User: The target is a DUF7684 domain-containing protein from Undibacterium.

Target sequence: MTNEPIYLHLKPGADPSDISACSPYVAIVMIEDDVTPEWRATISRWLVDTGCLYMIAWGKECALWDDVVDWCQLEKYDFGDYPEDSFLPTCWFEDYTLEEVFEFAKVHVAHPTVELRHTVLLHISACRNDDAILRAYADA

Starting antibody Fv, with VH and VL each numbered sequentially: VH: QVQLVQSGAEVKKPGASVKVSCKASGYTLTIKYMHWVRQAPGQRLEWMGWIFTSYGAAKYSQKFQGRVTITRDTSASTAYMELSSLRSEDTAVYYCAGNRKGFPSSRNLAYWGQGTLVTVSS VL: DIQMTQSPSTLSASVGDRVTITCRASQSVYNFLAWYQQKPGKAPKLLIYDASFLQSGVPSRFSGSGSGTEFTLTISSLQPDDFATYYCQQYYNLEYTFGQGTKVEIK

Predicted complex (target, then binder):
């Protein structure tokens, strides 16, 4: 597998595909359109279940995305101790540029027990924007 | 920035209960976990538990399990810690503490309340 | 639970001294370790997080190092404001624990 990021477009309300082959991965979740709370919960569960081991949220209601992903992790383990290899840090950025978020991801993201092999750029929007987002990530 | 403001000092008799409040000014959604930590005179800091503020679920230190209850009221931006069956050894300063979620880290205790002295005496 | 042990319990130092405080964990906490400063009558103040990162607003004379089970807080040139008690704390698992503290006193 390459170390290049994986761009993934997801329209609000769409069913996500199985990306378990990307496990273990960093997710940078870019929310550019409104979503329902129920769909946010569905996608947050999907991130946990497909092997996300670091999640960064940016964009609309990113703090809620952070809360829901963290809640899904707690719920999965019934508020008990996580297996060491399953610890899932989450954070969110408000009032930062996407380039600043990408800079953070390249420098600070690490997992204490697992080498994170893939970065998934999850773009939640009505329309794709892969060229601009991949360029912004490369230039960061 | 986030400020954590706690209720005032309390004097209690053995066997009573105490409930300490901690009000977060600013944005309640920015404190994911609210922790309670106490410090008896001349002693180390002692973690009591946390509450996940958005969902209201709490986890307690085994030492305090069965005596401590941590709750919150999202409409008032306030967390509470209640300690029951008080003993003289529960005399301590009780702190709420947490972190503003986001960049760069959210699991350490960056914000602390001013502390609430609870005195348990006959 | 994970026991945190600091040494020394007390140290005497003069302004300008280099001060080193150690913290040992009973099992690996990886880099999930924080250092706090506490002055009498005050709440603790976060100095270092994730073992080695300086909290915003903390002077650069403070530094942290280590991982796993052994950690060090260093004050490169002690200032009058630095006479306080210092605590390490692990947040690797969901049941946080603190070290017993190290009091830094005027020599």
């Amino acid at each position: 597998m390459t170390n290049e990021p994986i761009y993934l477009h997801l329209k609000p309300g769409a069913d996500p595909s199985d990306i378990s082959a990307c496990s273990p991965y960093v997710a940078i979740v870019m929310i550019e359109d409104d979503v329902t709370p129920e769909w946010r919960a569905t996608i947050s569960r999907w991130l946990v279940d497909t092997g996300c081991l670091y999640m960064i949220a940016w964009g609309k209601e990113c703090a809620l995305w952070d809360d829901v992903v963290d809640w899904c992790q707690l719920e999965k383990y019934d508020f008990g101790d996580y297996p060491e290899d399953s610890f899932l840090p989450t954070c969110w950025f408000e009032d930062y540029t996407l380039e600043e978020v990408f800079e953070f991801a390249k420098v600070h993201v690490a997992h204490p027990t697992v080498e994170l092999r893939h970065t998934v750029l999850l773009h939640i929007s009505a329309c794709r924007n892969d060229d601009a987002i991949l360029r912004a990530y490369a230039d960061a | 920035q986030v400020q954590l403001v706690q209720s005032g000092a309390e004097v209690k008799k053995p066997g009573a209960s105490v409930k300490v409040s901690c009000k977060a000014s600013g944005y309640t959604l920015t404190i994911k976990y609210m922790h309670w930590v106490r410090q008896a005179p001349g002693q180390r800091l002692e973690w009591m538990g946390w509450i996940f503020t958005s969902y209201g679920a709490a986890k307690y230190s085994q030492k305090f399990q069965g005596r401590v209850t941590i709750t919150r009221d999202t409409s008032a931006s306030t967390a509470y810690m209640e300690l029951s069956s008080l003993r003289s050894e529960d005399t301590a300063v009780y702190y709420c503490a947490g972190n503003r979620k986001g960049f760069p880290s959210s699991r350490n205790l960056a914000y602390w309340g001013q502390g609430t002295l609870v005195t348990v005496s006959s | 639970d994970i026991q945190m042990t600091q040494s020394p319990s007390t140290l005497s130092a003069s302004v300008g001294d280099r001060v080193t405080i150690t913290c040992r964990a009973s099992q690996s906490v990886y880099n999930f370790l924080a250092w706090y400063q506490q002055k009498p009558g005050k709440a603790p103040k976060l100095l270092i997080y994730d073992a080695s990162f300086l909290q915003s607003g903390v002077p650069s004379r403070f530094s942290g190092s280590g991982s796993g089970t052994e950690f060090t807080l260093t004050i490169s040139s002690l200032q009058p404001d630095d006479f306080a008690t210092y605590y390490c704390q692990q947040y690797y698992n969901l049941e946080y624990t603190f070290g017993q503290g190290t009091k830094v006193e005027i020599k």

All structures and binding effects here are computed, not measured. Is the VH Phe103Ala variant predicted to be the better binder?

Advisor: No, it is predicted to be worse, so the starting design remains the running best. VH Phe103, in CDR-H3, pairs its backbone with that of target Trp92 and rests its ring against target Phe93 and Phe104. Alanine loses these contacts and only grazes target Thr90. VH Pro104 now meets target Phe104, but apparently cannot replace the ring.

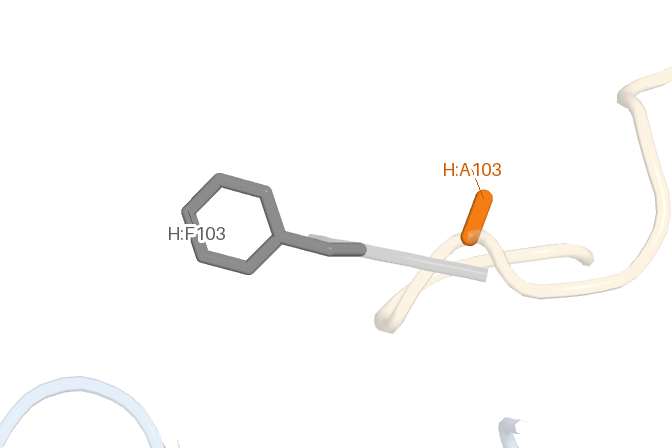
VH Phe103Ala, with the old binder overlaid on the new pose, the old side chain gray and the new one orange; target residues, blue elsewhere, are too distant to appear. The close-ups each come from a single predicted structure, whose polar contacts are dashed; only those that persist from model to model count as bonds in the text.

User: Does combining VH Tyr55Phe with VL Tyr30Glu, Phe53Met and Leu94Phe hurt binding?

Advisor: Yes, predicted binding is far worse, and the set is dropped. Beforehand, VH Tyr55 touches target Trp71, VL Leu94 touches target Leu74, and VL Phe53 has no steady partner. VL Tyr30 hydrogen-bonds to target Glu84 and lies against target Pro112 and Thr113. The variant cannot be placed reliably, so repulsion between VL Glu30 and target Glu84 is only one possible cause.

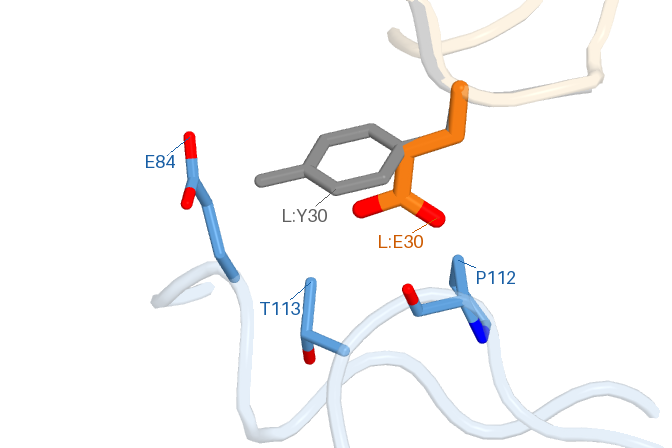
VL Tyr30Glu, overlaid on the earlier design's pose, with target Glu84, Pro112 and Thr113.

User: Say whether VL Asn93Arg hurts or helps binding.

Advisor: It is predicted to help, and becomes the running best. In CDR-L3, asparagine only brushes target Asp81, whereas arginine forms a salt bridge with target Glu84. Its reach and positive charge probably suit this acidic loop.

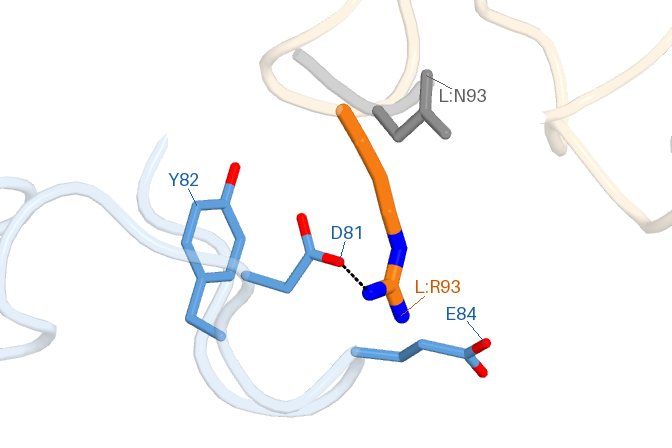
VL Asn93Arg with target Asp81, Tyr82 and Glu84.

User: Is the VH Lys101Ser variant expected to bind better?

Advisor: Yes, it is predicted to be better and is carried forward. This CDR-H3 lysine forms a salt bridge with target Asp67 and leans on target Trp92, which serine scarcely reaches. Elsewhere, VH Trp50 gains contact with target Phe79 and VH Phe103 with target Tyr96, while VH Lys59 loses its hydrogen bond to the target Phe79 backbone. The local losses do not explain the gain, though a smaller residue may let its neighbours settle better.

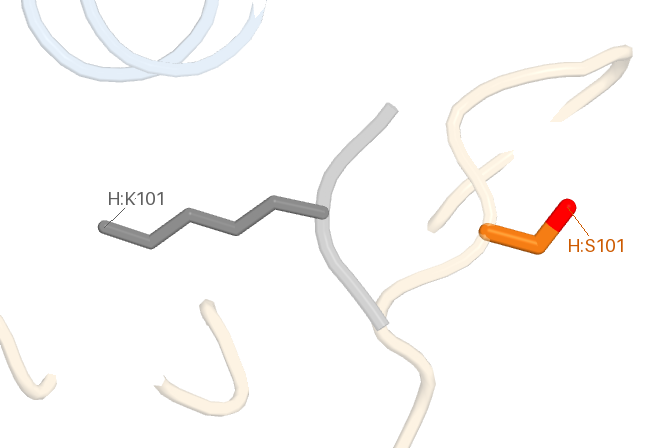
VH Lys101Ser, with the old binder overlaid on the new pose and no target residue near enough to draw.

User: Do VH Leu29Arg and Tyr33His, together with VL Phe32Tyr and Tyr92Phe, hurt binding?

Advisor: No, they help in the prediction, and all four join the running best. In CDR-H1, VH Arg29 turns a marginal contact with target Glu94 into a salt bridge, and VH His33 keeps the hydrogen bond to target Asp70. VL Tyr32 touches target Pro112 as well as Phe87, while VL Phe92 gives up both but stays against target Glu84. VH Tyr27 also gains a hydrogen bond to target Glu94. The new charge pair plausibly contributes, but no mutation can be credited alone.

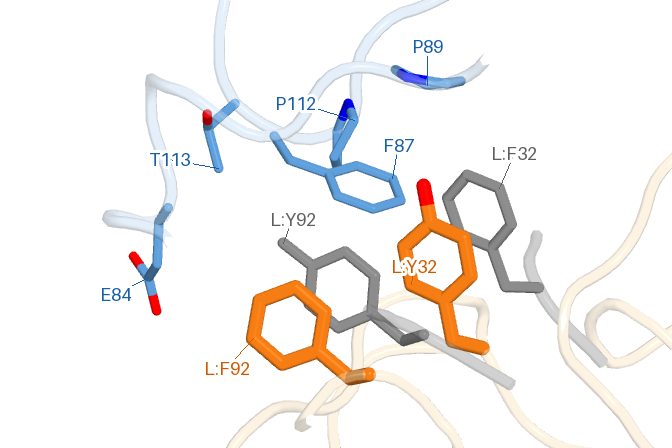
VL Tyr92Phe and Phe32Tyr with target Glu84, Phe87, Pro89, Pro112 and Thr113.

User: Say whether the combination of VH Arg29His, Lys32Arg, Tyr55Arg and Ser101Phe hurts or helps.

Advisor: It hurts predicted binding greatly and is discarded. Target Glu94 loses its bonds to VH positions 27 and 29, and VH Phe101 lacks serine's hydrogen bond to target Trp92. VH Arg32 bridges target Asp66 and Asp67 instead of Asp66 and Asp70, and loses lysine's hydrogen bond to target Thr90. VH Arg55 stays against target Trp71 and adds a salt bridge to target Asp67, but the new pairings apparently fail to offset the losses.

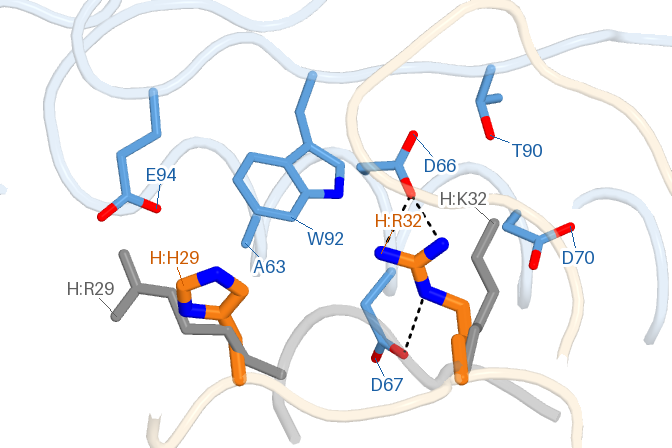
VH Lys32Arg and Arg29His with target Asp66, Asp67, Asp70, Thr90, Trp92 and Glu94.

User: Is VH Gly102Phe predicted to give a better binder?

Advisor: No, the prediction is far worse, and glycine stays. Phenylalanine reaches target Phe93, but VH positions 102 and 103 both lose their backbone hydrogen bonds to target Trp92. VH Tyr27 and Arg29 also lose their bonds to target Glu94, although VL Arg93 regains its salt bridge to target Glu84. The bulk probably stops CDR-H3 from lying close along the target strand.

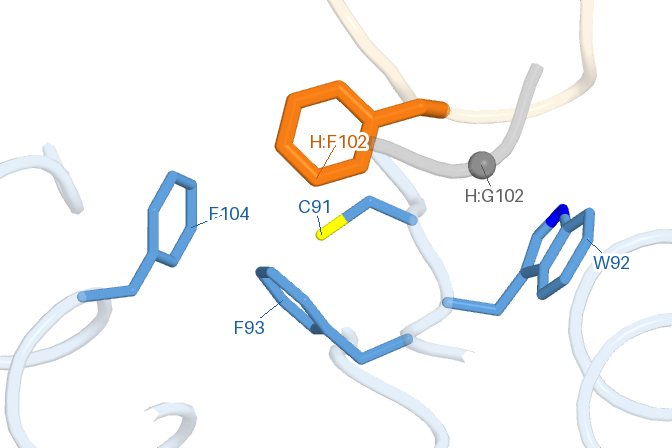
VH Gly102Phe with target Cys91, Trp92, Phe93 and Phe104.

User: Does VH His33Tyr with VH Asn99Asp hurt binding?

Advisor: No, the pair is predicted to help and is kept. The restored VH Tyr33 retains the hydrogen bond to target Asp70 and adds contact with target Leu74, which VH Trp50 releases. VH Ser101 gains a backbone hydrogen bond to target Trp92, while VH Ser105 loses its bond to target Thr90. VH position 99 has no steady target contact before or after, so any effect there is presumably indirect. The two contributions cannot be separated.

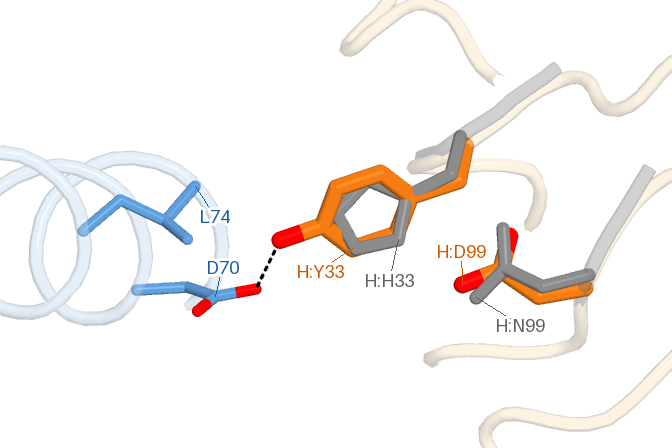
VH His33Tyr and Asn99Asp with target Asp70 and Leu74.

User: Say whether VH Phe103Pro hurts or helps.

Advisor: It hurts computed binding, so phenylalanine remains. Proline touches target Trp92, Phe93 and Tyr96 but misses target Phe104. With no amide hydrogen to donate, it also suits strand pairing poorly, and the backbone bond to target Trp92 disappears. Alanine shares both losses, suggesting that the ring, the pairing or both matter.

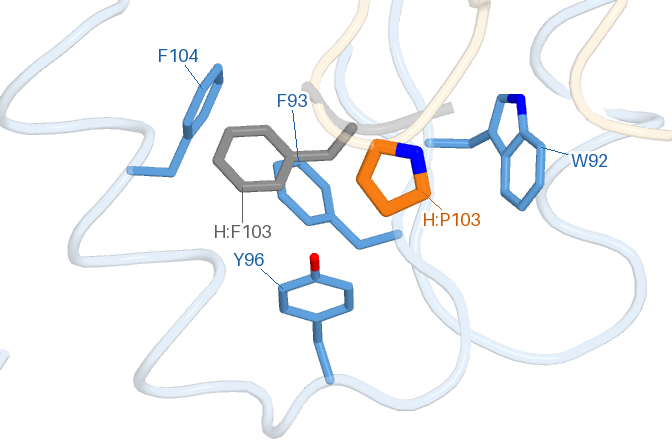
VH Phe103Pro with target Trp92, Phe93, Tyr96 and Phe104.

User: Is the VL Phe92Leu variant predicted to bind better?

Advisor: No, it is predicted to be comparable, and the running best is unchanged. This CDR-L3 side chain shifts from target Glu84 to target Phe87, and VL Tyr30 loses its hydrogen bond to target Glu84. The new nonpolar contact may roughly balance the losses.

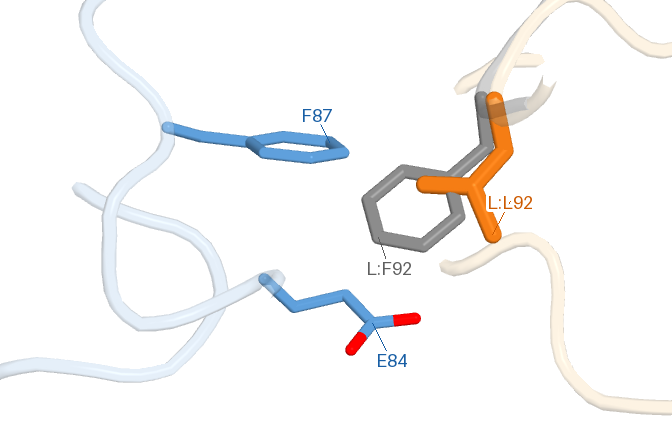
VL Phe92Leu with target Glu84 and Phe87.

User: Do VH Thr30Asn and Gly102Asn together hurt binding?

Advisor: Yes, they are predicted to hurt, and neither is kept. VH position 30 only skims target Trp92 either way. VH Asn102 makes fuller contact with it than glycine does, but packing is lost between VH Tyr27 and target Glu94, and between VL Arg93 and target Asp81. This fits a preference for glycine at VH 102, though the pair does not isolate it.

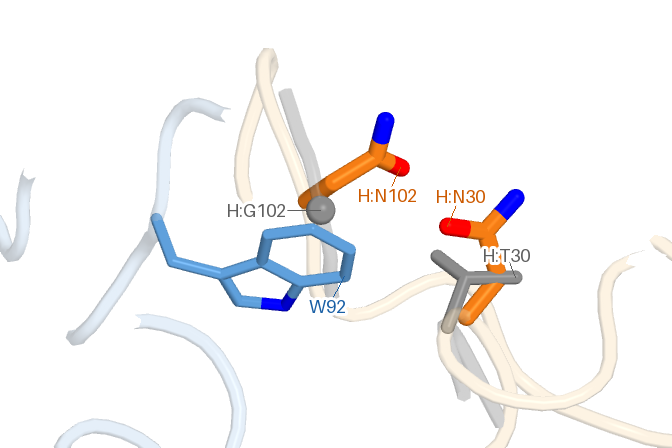
VH Gly102Asn and Thr30Asn with target Trp92.

User: Say whether VH Phe52Trp hurts or helps.

Advisor: It hurts modelled binding badly and is dropped. In CDR-H2, either ring sits against the helical target residues Asp67, Asp70, Trp71 and Leu74, and tryptophan even adds a hydrogen bond to target Asp67. However, VH Tyr33 loses target Leu74, VH Ala57 loses target Trp71, and VL Arg93 loses target Asp81. The larger ring may wedge the surfaces apart.

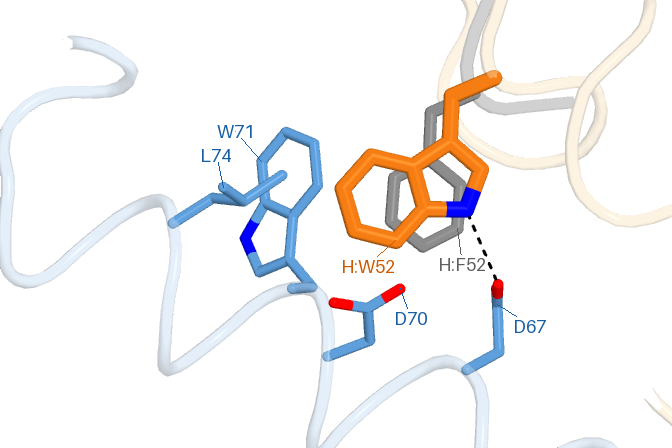
VH Phe52Trp with target Asp67, Asp70, Trp71 and Leu74.

User: Is the variant with VH Ser101Lys and Phe103Arg expected to be the better binder?

Advisor: No, it is predicted to be worse, so the running best stands. VH Lys101 recovers its salt bridge to target Asp67 and bonds to the target Ala63 backbone, but loses serine's hydrogen bonds to target Trp92. VH Arg103 gives up the backbone pairing and aromatic packing, merely brushing target Phe104. Given the earlier single mutations, both changes may contribute.

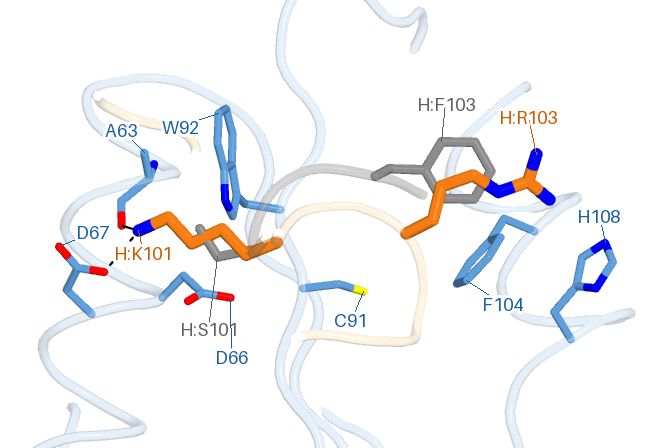
VH Phe103Arg and Ser101Lys with target residues including Ala63, Asp67, Trp92 and Phe104.

User: Does VH Arg29Trp hurt binding?

Advisor: Yes, predicted binding is worse, and arginine stays. Arginine lies against target Trp92 and pairs with target Glu94, whereas tryptophan finds no steady partner. VH Tyr27 also loses both target residues, suggesting that the salt bridge helps hold this part of CDR-H1 in place.

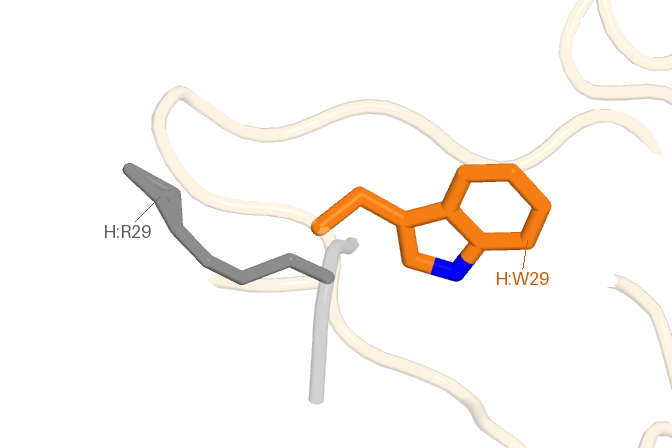
VH Arg29Trp, with the old binder overlaid on the new pose and no target residue near enough to draw.

User: Which design is best overall, and what does this target want from a binder?

Advisor: The best carries VH Leu29Arg, Asn99Asp and Lys101Ser with VL Phe32Tyr, Tyr92Phe and Asn93Arg. It is predicted to bind far better than the start, with a confidently modelled interface.

Final sequence: VH: QVQLVQSGAEVKKPGASVKVSCKASGYTRTIKYMHWVRQAPGQRLEWMGWIFTSYGAAKYSQKFQGRVTITRDTSASTAYMELSSLRSEDTAVYYCAGDRSGFPSSRNLAYWGQGTLVTVSS VL: DIQMTQSPSTLSASVGDRVTITCRASQSVYNYLAWYQQKPGKAPKLLIYDASFLQSGVPSRFSGSGSGTEFTLTISSLQPDDFATYYCQQYFRLEYTFGQGTKVEIK

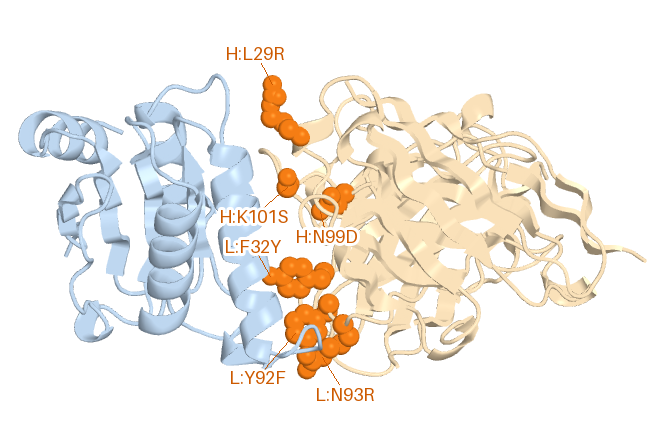
The whole final complex, with the target pale blue, the binder pale orange and side chains that differ from the start as orange spheres.

The predictions favor well-placed positive charges: VH Arg29 at target Glu94 and VL Arg93 at target Glu84. VH Lys32 likewise pairs with target Asp66 and Asp70, though it is never changed alone.

Along the target strand at Trp92, they favor small VH Ser101 and Gly102, followed by VH Phe103, which combines backbone pairing with a ring against target Phe93, Tyr96 and Phe104. On the helical surface they favor VH Phe52, accompanied by VH Tyr33 and Tyr55. VL Tyr30 and Tyr32 cover the target loops, while VL 92 accepts phenylalanine or leucine.

They disfavor tryptophan at VH 29 or 52, bulk at VH 101 or 102, and loss of the ring at VH 103. An added contact tends not to improve predicted binding when it costs the backbone pairing or the packing around it.